# A helical minibinder against a Mesoflavibacter endonuclease domain-containing protein

The starting design was a 64-residue minibinder that laid its second and third helices against an endonuclease domain-containing protein from an unclassified Mesoflavibacter. The target sequence may represent just one domain of that protein.

Target sequence: MYRKRIHSKTELKGLRAELRQSLTPAEAFLWSHLKAKQFHDLRFNRQHSIGYYIVDFYCAKLKLIIELDGEVHNNAVQAEKDQLRTNYLNSLGYTVIRFENKMVFDNLTSVFRSLEEYIS

Starting design: QNNELFSKKEMEEILKELLKKFGSPIEVLKYLYYQMEKAKDPIEKENLKRLFHAQFRLMEAADQ

On binder helix 2, Ile26, Leu29 and Lys30 gathered around target Phe29, Tyr33 and Tyr34 met target Phe105, and Met36 rested on target Pro25. On helix 3, Phe52 and Phe56 covered a largely nonpolar surface around target Ala28, while Glu60 and Asp63 paired with target Lys35.

All structures and binding effects here were computed rather than measured, and they may be mistaken. Each mutant was built from, and compared with, the best design so far, called the current lead.

## The aromatic residues facing target Phe105

The substitution p.Phe52Leu made predicted binding far weaker. Binder Phe52 had reached from helix 3 to target Pro25, Ala28 and Phe105, and with leucine there the binder could not be placed reliably. Leucine is hydrophobic but smaller and lacks a flat ring, so nonpolar character alone was apparently insufficient.

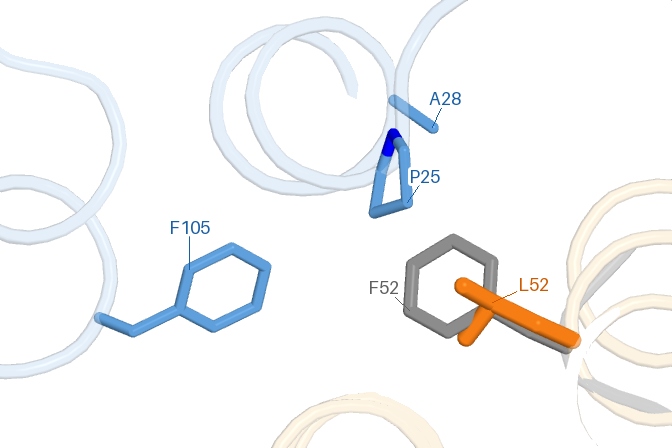
The p.Phe52Leu mutant is laid onto the earlier pose beside target Pro25, Ala28 and Phe105, with the old side chain gray, the new one orange and target residues blue. These views use one predicted model apiece and draw its polar contacts as dashes; a bond that most other predictions lack is treated as absent in the text.

Set against the current lead, p.Phe52Met was predicted to underperform by a wide margin. Methionine is flexible and can adapt to many hydrophobic sites, yet it too left the complex without a dependable arrangement. This suggested that the space between target Pro25, Ala28 and Phe105 suited a broad, rigid ring.

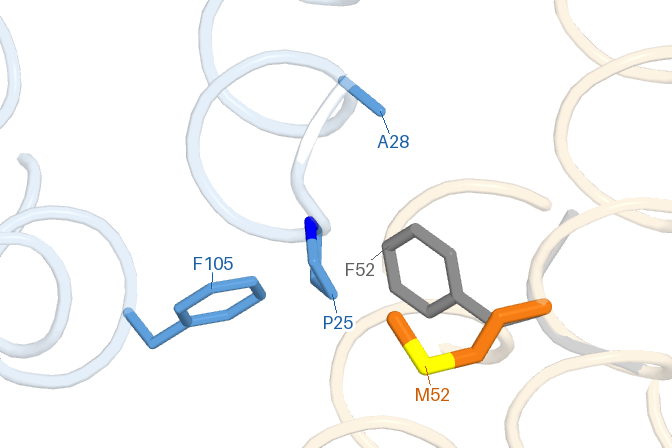
The p.Phe52Met mutant is overlaid on the earlier pose near target Pro25, Ala28 and Phe105.

The substitution p.Tyr34His was computed to be highly detrimental to binding. On helix 2, binder Tyr34 had leaned against target Phe105 and hydrogen bonded to both its backbone and target Asp106. No trustworthy pose emerged with histidine, whose shorter side chain probably could not combine that packing with the reach of the tyrosine hydroxyl. The starting design remained the current lead.

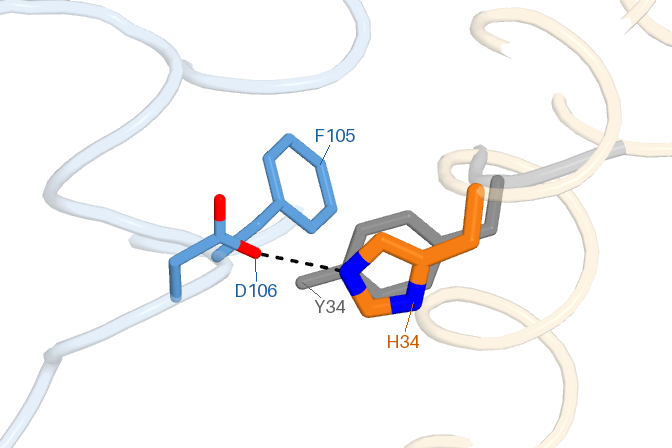
The site of p.Tyr34His is shown with target Phe105 and Asp106.

## Along helix 3, with a position on helix 1

With p.Arg57Asn included, the binder was expected to outbind the current lead. Neither arginine nor asparagine at this helix 3 position kept a steady contact with the target. The change removed a positive charge, but the contacts did not explain the gain. Asn57 was carried forward.

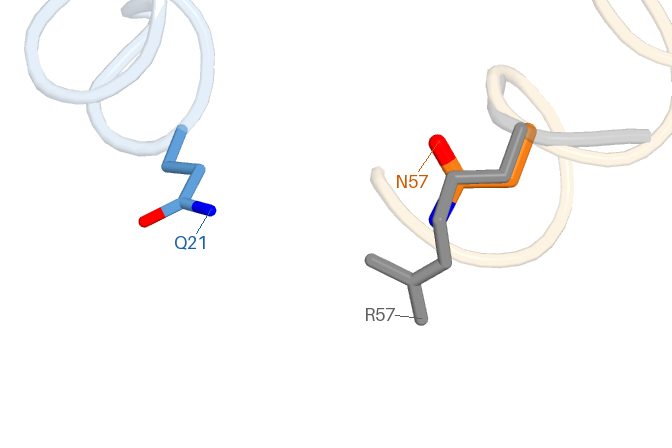
The site of p.Arg57Asn is shown with target Gln21.

Together, p.Lys9Ala and p.Lys49Tyr made modelled binding stronger. Position 9, on binder helix 1, had no lasting target contact before or after. On helix 3, Lys49 had also been unengaged, whereas Tyr49 settled against target Pro25. The binder shifted, and its His53 gained packing on target Pro25 and a hydrogen bond to the backbone of target Leu23. Aromatic rings often sit well against proline, which offered a plausible explanation, although neither substitution was tested alone. Both entered the current lead.

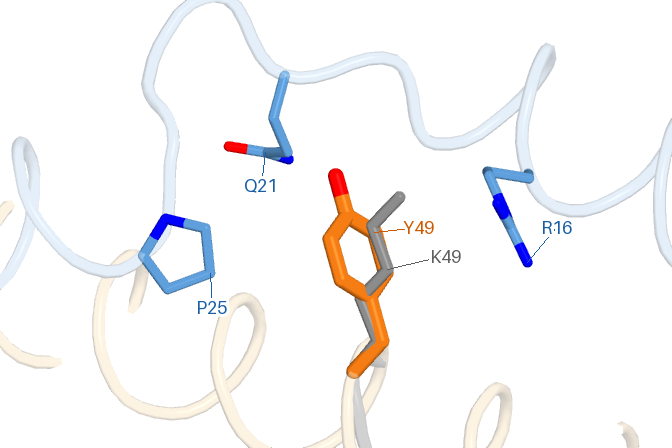
The substitution p.Lys49Tyr is shown with target Arg16, Gln21 and Pro25, the old binder laid onto the new pose.

Compared with the current lead, p.Glu60Gln fell short in predicted binding and was dropped. Binder Glu60, late in helix 3, had formed a hydrogen bond with target Trp31 and a salt bridge with target Lys35. Glutamine offered only a hydrogen bond to that lysine. Because the two side chains are similar in size, the negative charge was probably what mattered.

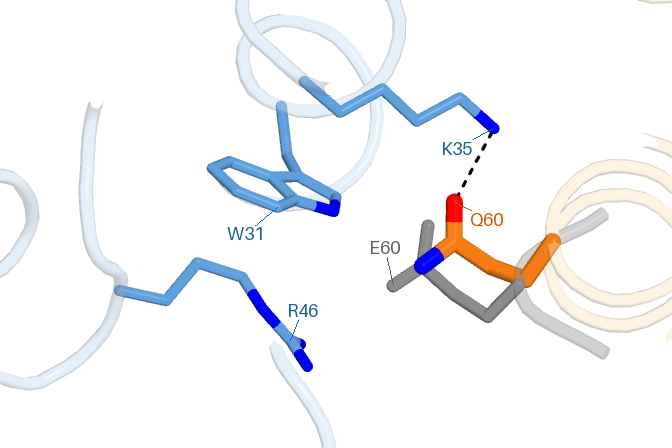
The site of p.Glu60Gln is shown with target Trp31, Lys35 and Arg46.

## Target Phe29 and the amino-terminal side of the interface

The pair p.Leu5Lys and p.Leu29Trp was predicted to be severely detrimental to binding. Binder Leu5, in a loop, had touched target His7, and Leu29 on helix 2 had lain against target Phe29. The mutant had no well-defined placement. Tryptophan may have crowded the interface, or lysine may have spoiled a nonpolar contact, but the effects could not be separated.

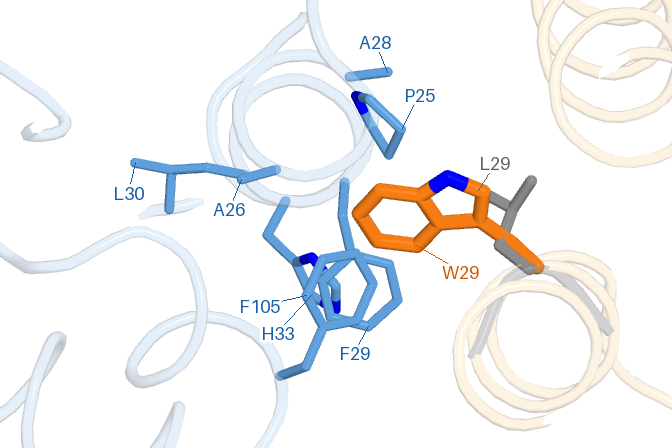
The substitution p.Leu29Trp is overlaid on the earlier pose among target residues including Phe29, His33 and Phe105.

Carrying p.Glu46Tyr, the binder was expected to underperform the current lead. Glu46 on helix 3 had formed a salt bridge with target Arg16. Tyrosine instead lay against target Leu15, Glu18 and Leu19 and hydrogen bonded to that glutamate. Elsewhere, binder Glu37 gained a salt bridge to target Lys102, but packing was lost between binder Tyr34 and target Phe105, and between binder His53 and target Pro25. The new contacts apparently did not repay the loss of the original charge pair and central packing.

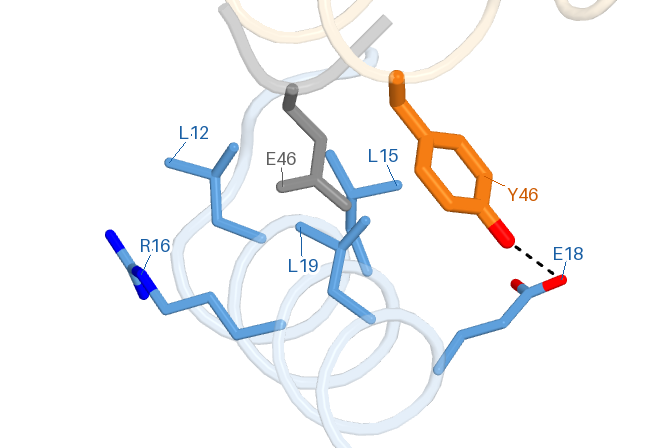
The site of p.Glu46Tyr is shown with target Leu12, Leu15, Arg16, Glu18 and Leu19.

Combining p.Tyr33Lys with p.Glu46Tyr made computed binding far weaker. In the current lead, binder Tyr33 met target Phe105 and binder Glu46 paired with target Arg16, but the mutant could not be positioned with any certainty. Since p.Glu46Tyr alone had cost less, the further loss pointed to Lys33, which put a charge where a ring had met a hydrophobic surface.

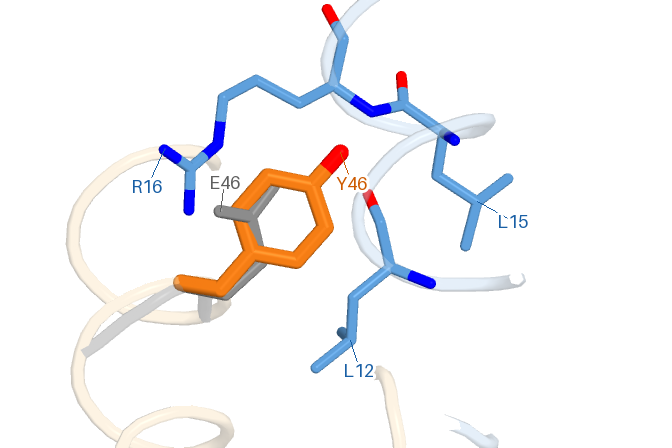
The substitution p.Glu46Tyr in this double mutant is overlaid on the earlier pose near target Leu12, Leu15 and Arg16.

Against the current lead, p.Asn3Asp came out about level in predicted binding. Asn3, in the binder's amino-terminal loop, had only grazed target Arg5, and aspartate held no steady contact. An opposite charge nearby did not produce a salt bridge, perhaps because the loop was mobile. Asn3 was retained.

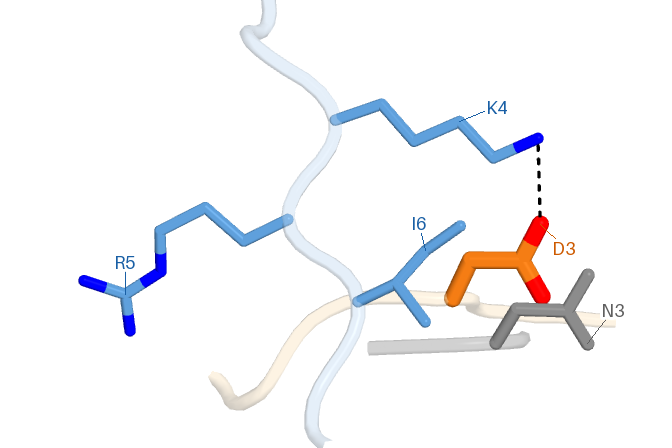
The site of p.Asn3Asp is shown with target Lys4, Arg5 and Ile6.

## The target Pro25 patch and the binder's amino-terminal loop

The pair p.Phe52Tyr and p.His53Tyr was modelled as strongly detrimental to binding. Both original binder residues had contacted target Pro25, with His53 also bonding to the backbone of target Leu23, and no reliable complex was obtained after the change. A hydroxyl at position 52 may have been poorly accommodated in nonpolar surroundings, though the larger ring at 53 could also have contributed.

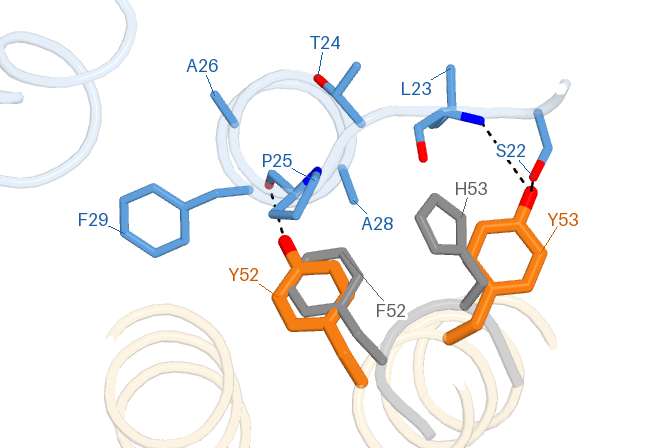
The substitutions p.Phe52Tyr and p.His53Tyr are shown with target residues including Leu23, Thr24, Pro25 and Ala28.

With p.Glu4Leu in place, the binder was predicted to track the current lead closely. Binder Glu4 had just brushed target Arg3, whereas leucine packed against it. This added loop contact brought no clear benefit, possibly because it was exposed and flexible, and the substitution was not kept.

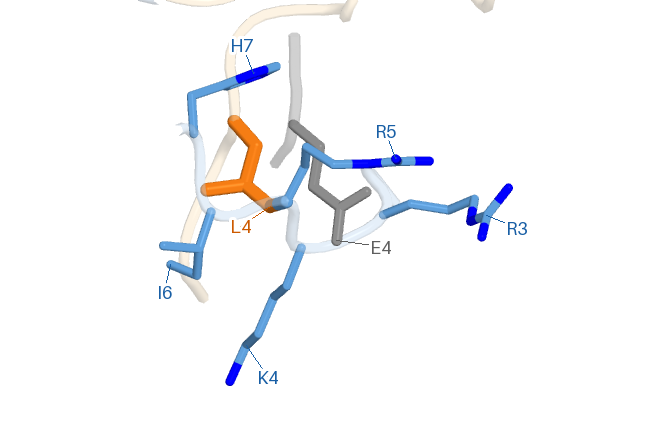
The site of p.Glu4Leu is shown with target Arg3 through His7.

Together, p.Tyr49Ser and p.Phe52Met made predicted binding much weaker. Both removed binder rings that had rested on target Pro25, leaving the binding mode unresolved. Methionine at 52 had already been very costly in the starting design, so this mutant said little about serine at 49.

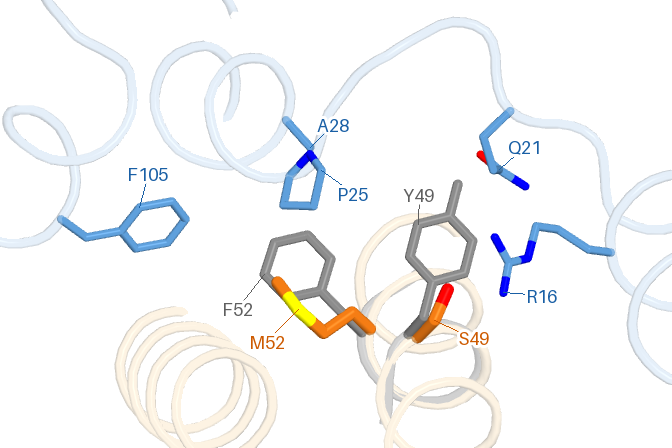
The substitutions p.Tyr49Ser and p.Phe52Met are overlaid on the earlier pose near target Arg16, Gln21, Pro25, Ala28 and Phe105.

Set beside the current lead, p.His53Phe outperformed it in computed binding. Binder His53 had touched target Pro25 and hydrogen bonded to the backbone of target Leu23. Phenylalanine gave up that bond but spread across target Leu23, Thr24, Pro25 and Ala28. Broader nonpolar packing seemed to be worth more here than a hydrogen bond for which water could compete. Phe53 joined the current lead.

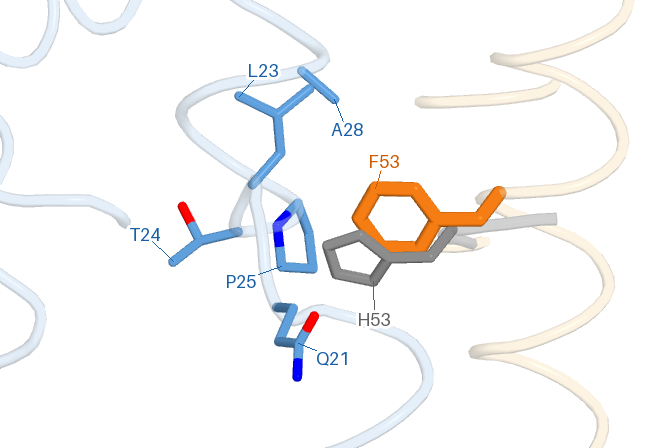
The site of p.His53Phe is shown with target Gln21, Leu23, Thr24, Pro25 and Ala28.

## Around target Trp31 and His33

The pair p.Tyr49Phe and p.Phe56His was expected to be very detrimental to binding. Binder Tyr49 now lay against target Arg20 and Pro25, and phenylalanine kept only the proline. Binder Phe56 had covered target Leu23, Ala28 and Trp31, and histidine kept only the alanine. Binder Lys30 also lost its packing on target Phe29, as did binder Phe52 on target Ala28. The smaller, more polar ring at 56 was a plausible cause, but the missing hydroxyl at 49 could not be excluded.

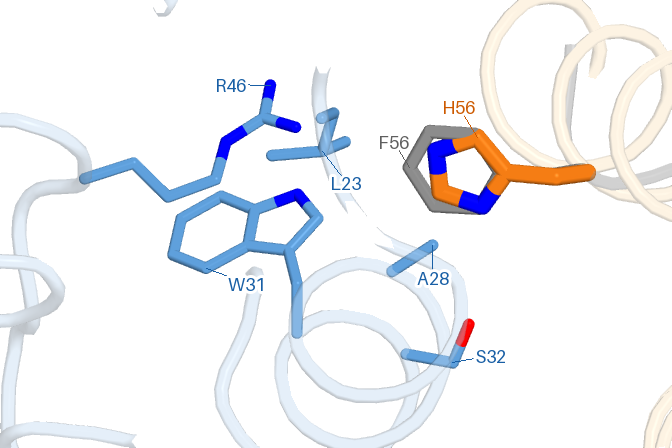
The site of p.Phe56His is shown with target Leu23, Ala28, Trp31, Ser32 and Arg46.

Bearing p.Ile26Val, the binder was predicted to stay close to the current lead. Ile26 on helix 2 had reached target Phe29 and His33, while the shorter valine reached only His33. A backbone hydrogen bond also appeared between binder Met59 and target Lys35. The position seemed to tolerate modest trimming, but Ile26 was retained.

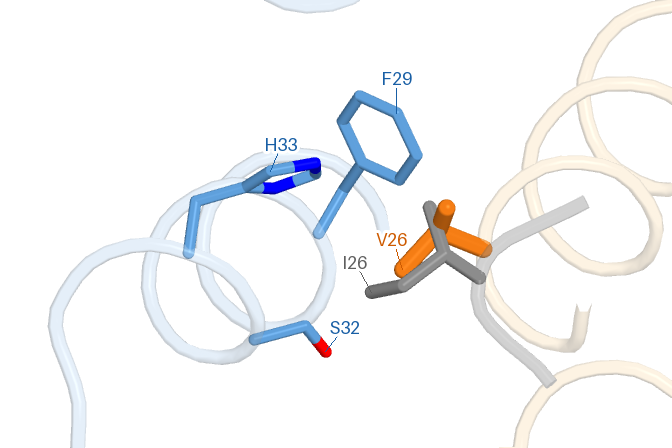
The site of p.Ile26Val is shown with target Phe29, Ser32 and His33.

The substitution p.Phe56Tyr made modelled binding weaker. Tyrosine preserved the packing on target Leu23, Ala28 and Trp31 and added a hydrogen bond to target Arg46. However, binder Glu60 lost its hydrogen bond to target Trp31, and binder Asp63 no longer packed against target Lys35. Accommodating the hydroxyl apparently cost the neighbouring residues more than the new bond returned, and Phe56 stayed.

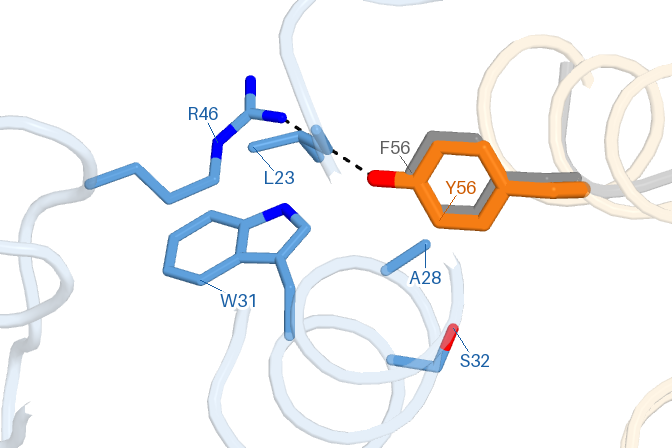
The site of p.Phe56Tyr is shown with target Leu23, Ala28, Trp31, Ser32 and Arg46.

## Between target Pro25 and Phe105

Relative to the current lead, p.Phe52His with p.Phe53His fell far behind in predicted binding. The binder's phenylalanines had together covered target Leu23, Thr24, Pro25, Ala28 and Phe105, and the histidines yielded no convincing pose. His53 had been compatible with a defined complex in earlier leads, which implicated His52. Its ring, though aromatic, was probably too small and polar for the site.

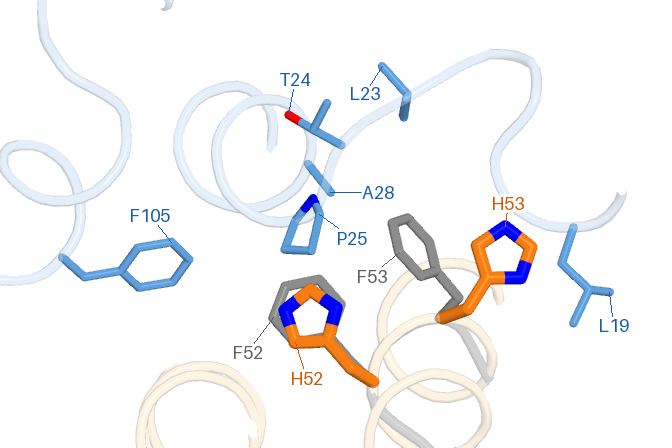
The substitutions p.Phe52His and p.Phe53His are overlaid on the earlier pose near target Leu19, Leu23, Thr24, Pro25, Ala28 and Phe105.

The pair p.Tyr33Trp and p.Tyr49Asp was computed to be roughly neutral for binding. Where binder Tyr33 had met only target Phe105, tryptophan also reached target Pro25 and Lys102. Binder Asp49 merely skimmed target Pro25, giving up the tyrosine's packing there and on target Arg20, and the binder moved on the surface. A gain at 33 may have offset a loss at 49, but neither was isolated, and neither was carried forward.

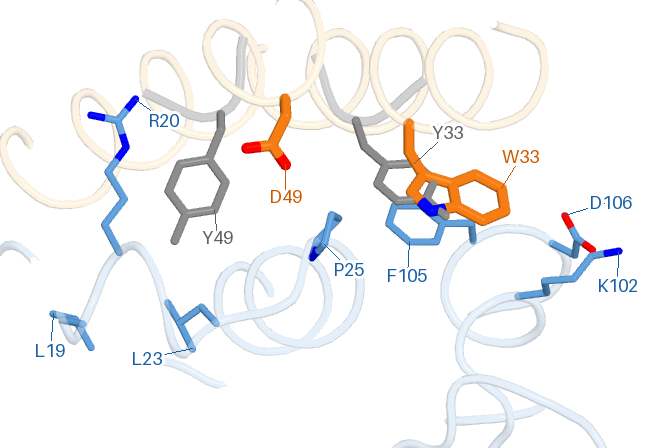
The substitutions p.Tyr33Trp and p.Tyr49Asp are shown with target residues including Arg20, Pro25, Lys102 and Phe105.

## The interface as a whole

The best design overall carried p.Lys9Ala, p.Lys49Tyr, p.His53Phe and p.Arg57Asn. It was predicted to bind far better than the starting design, and its interface was modelled with confidence.

Final design: QNNELFSKAEMEEILKELLKKFGSPIEVLKYLYYQMEKAKDPIEKENLYRLFFAQFNLMEAADQ

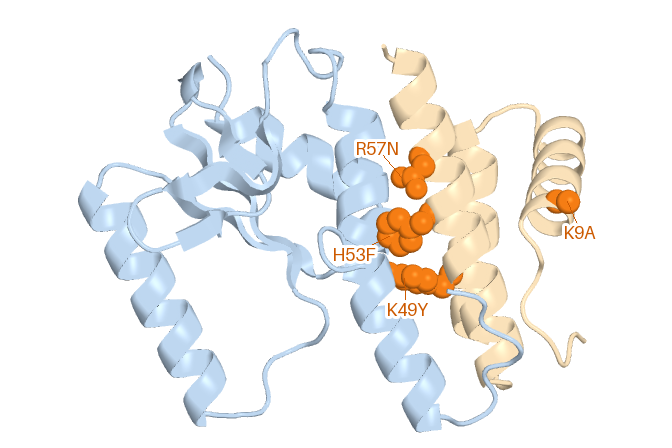
The final complex is shown with the target pale blue, the binder pale orange and the side chains that differ from the start as orange spheres.

The predictions favored a core of phenylalanines at binder positions 52, 53 and 56, covering target Leu23, Pro25, Ala28, Trp31 and Phe105. Every mutant that replaced Phe52 fared far worse. Binder Tyr49 extended this surface, although it could be given up when Trp33 came with it. On binder helix 2, the favored arrangement had an aromatic ring at 33, tyrosine at 34 to reach target Phe105 and Asp106, and aliphatic side chains at 26 and 29 beside target Phe29.

Around that core, the predictions favored acidic binder residues, with Glu46 facing target Arg16 and Glu60 facing target Lys35 and Arg46. Binder Asp63 also paired with target Lys35 but was never varied. Single changes at binder positions 3 and 4 offered little. The predictions argued against putting smaller or more polar side chains in the aromatic core, removing the flanking negative charges, or adding a new contact at the expense of established ones.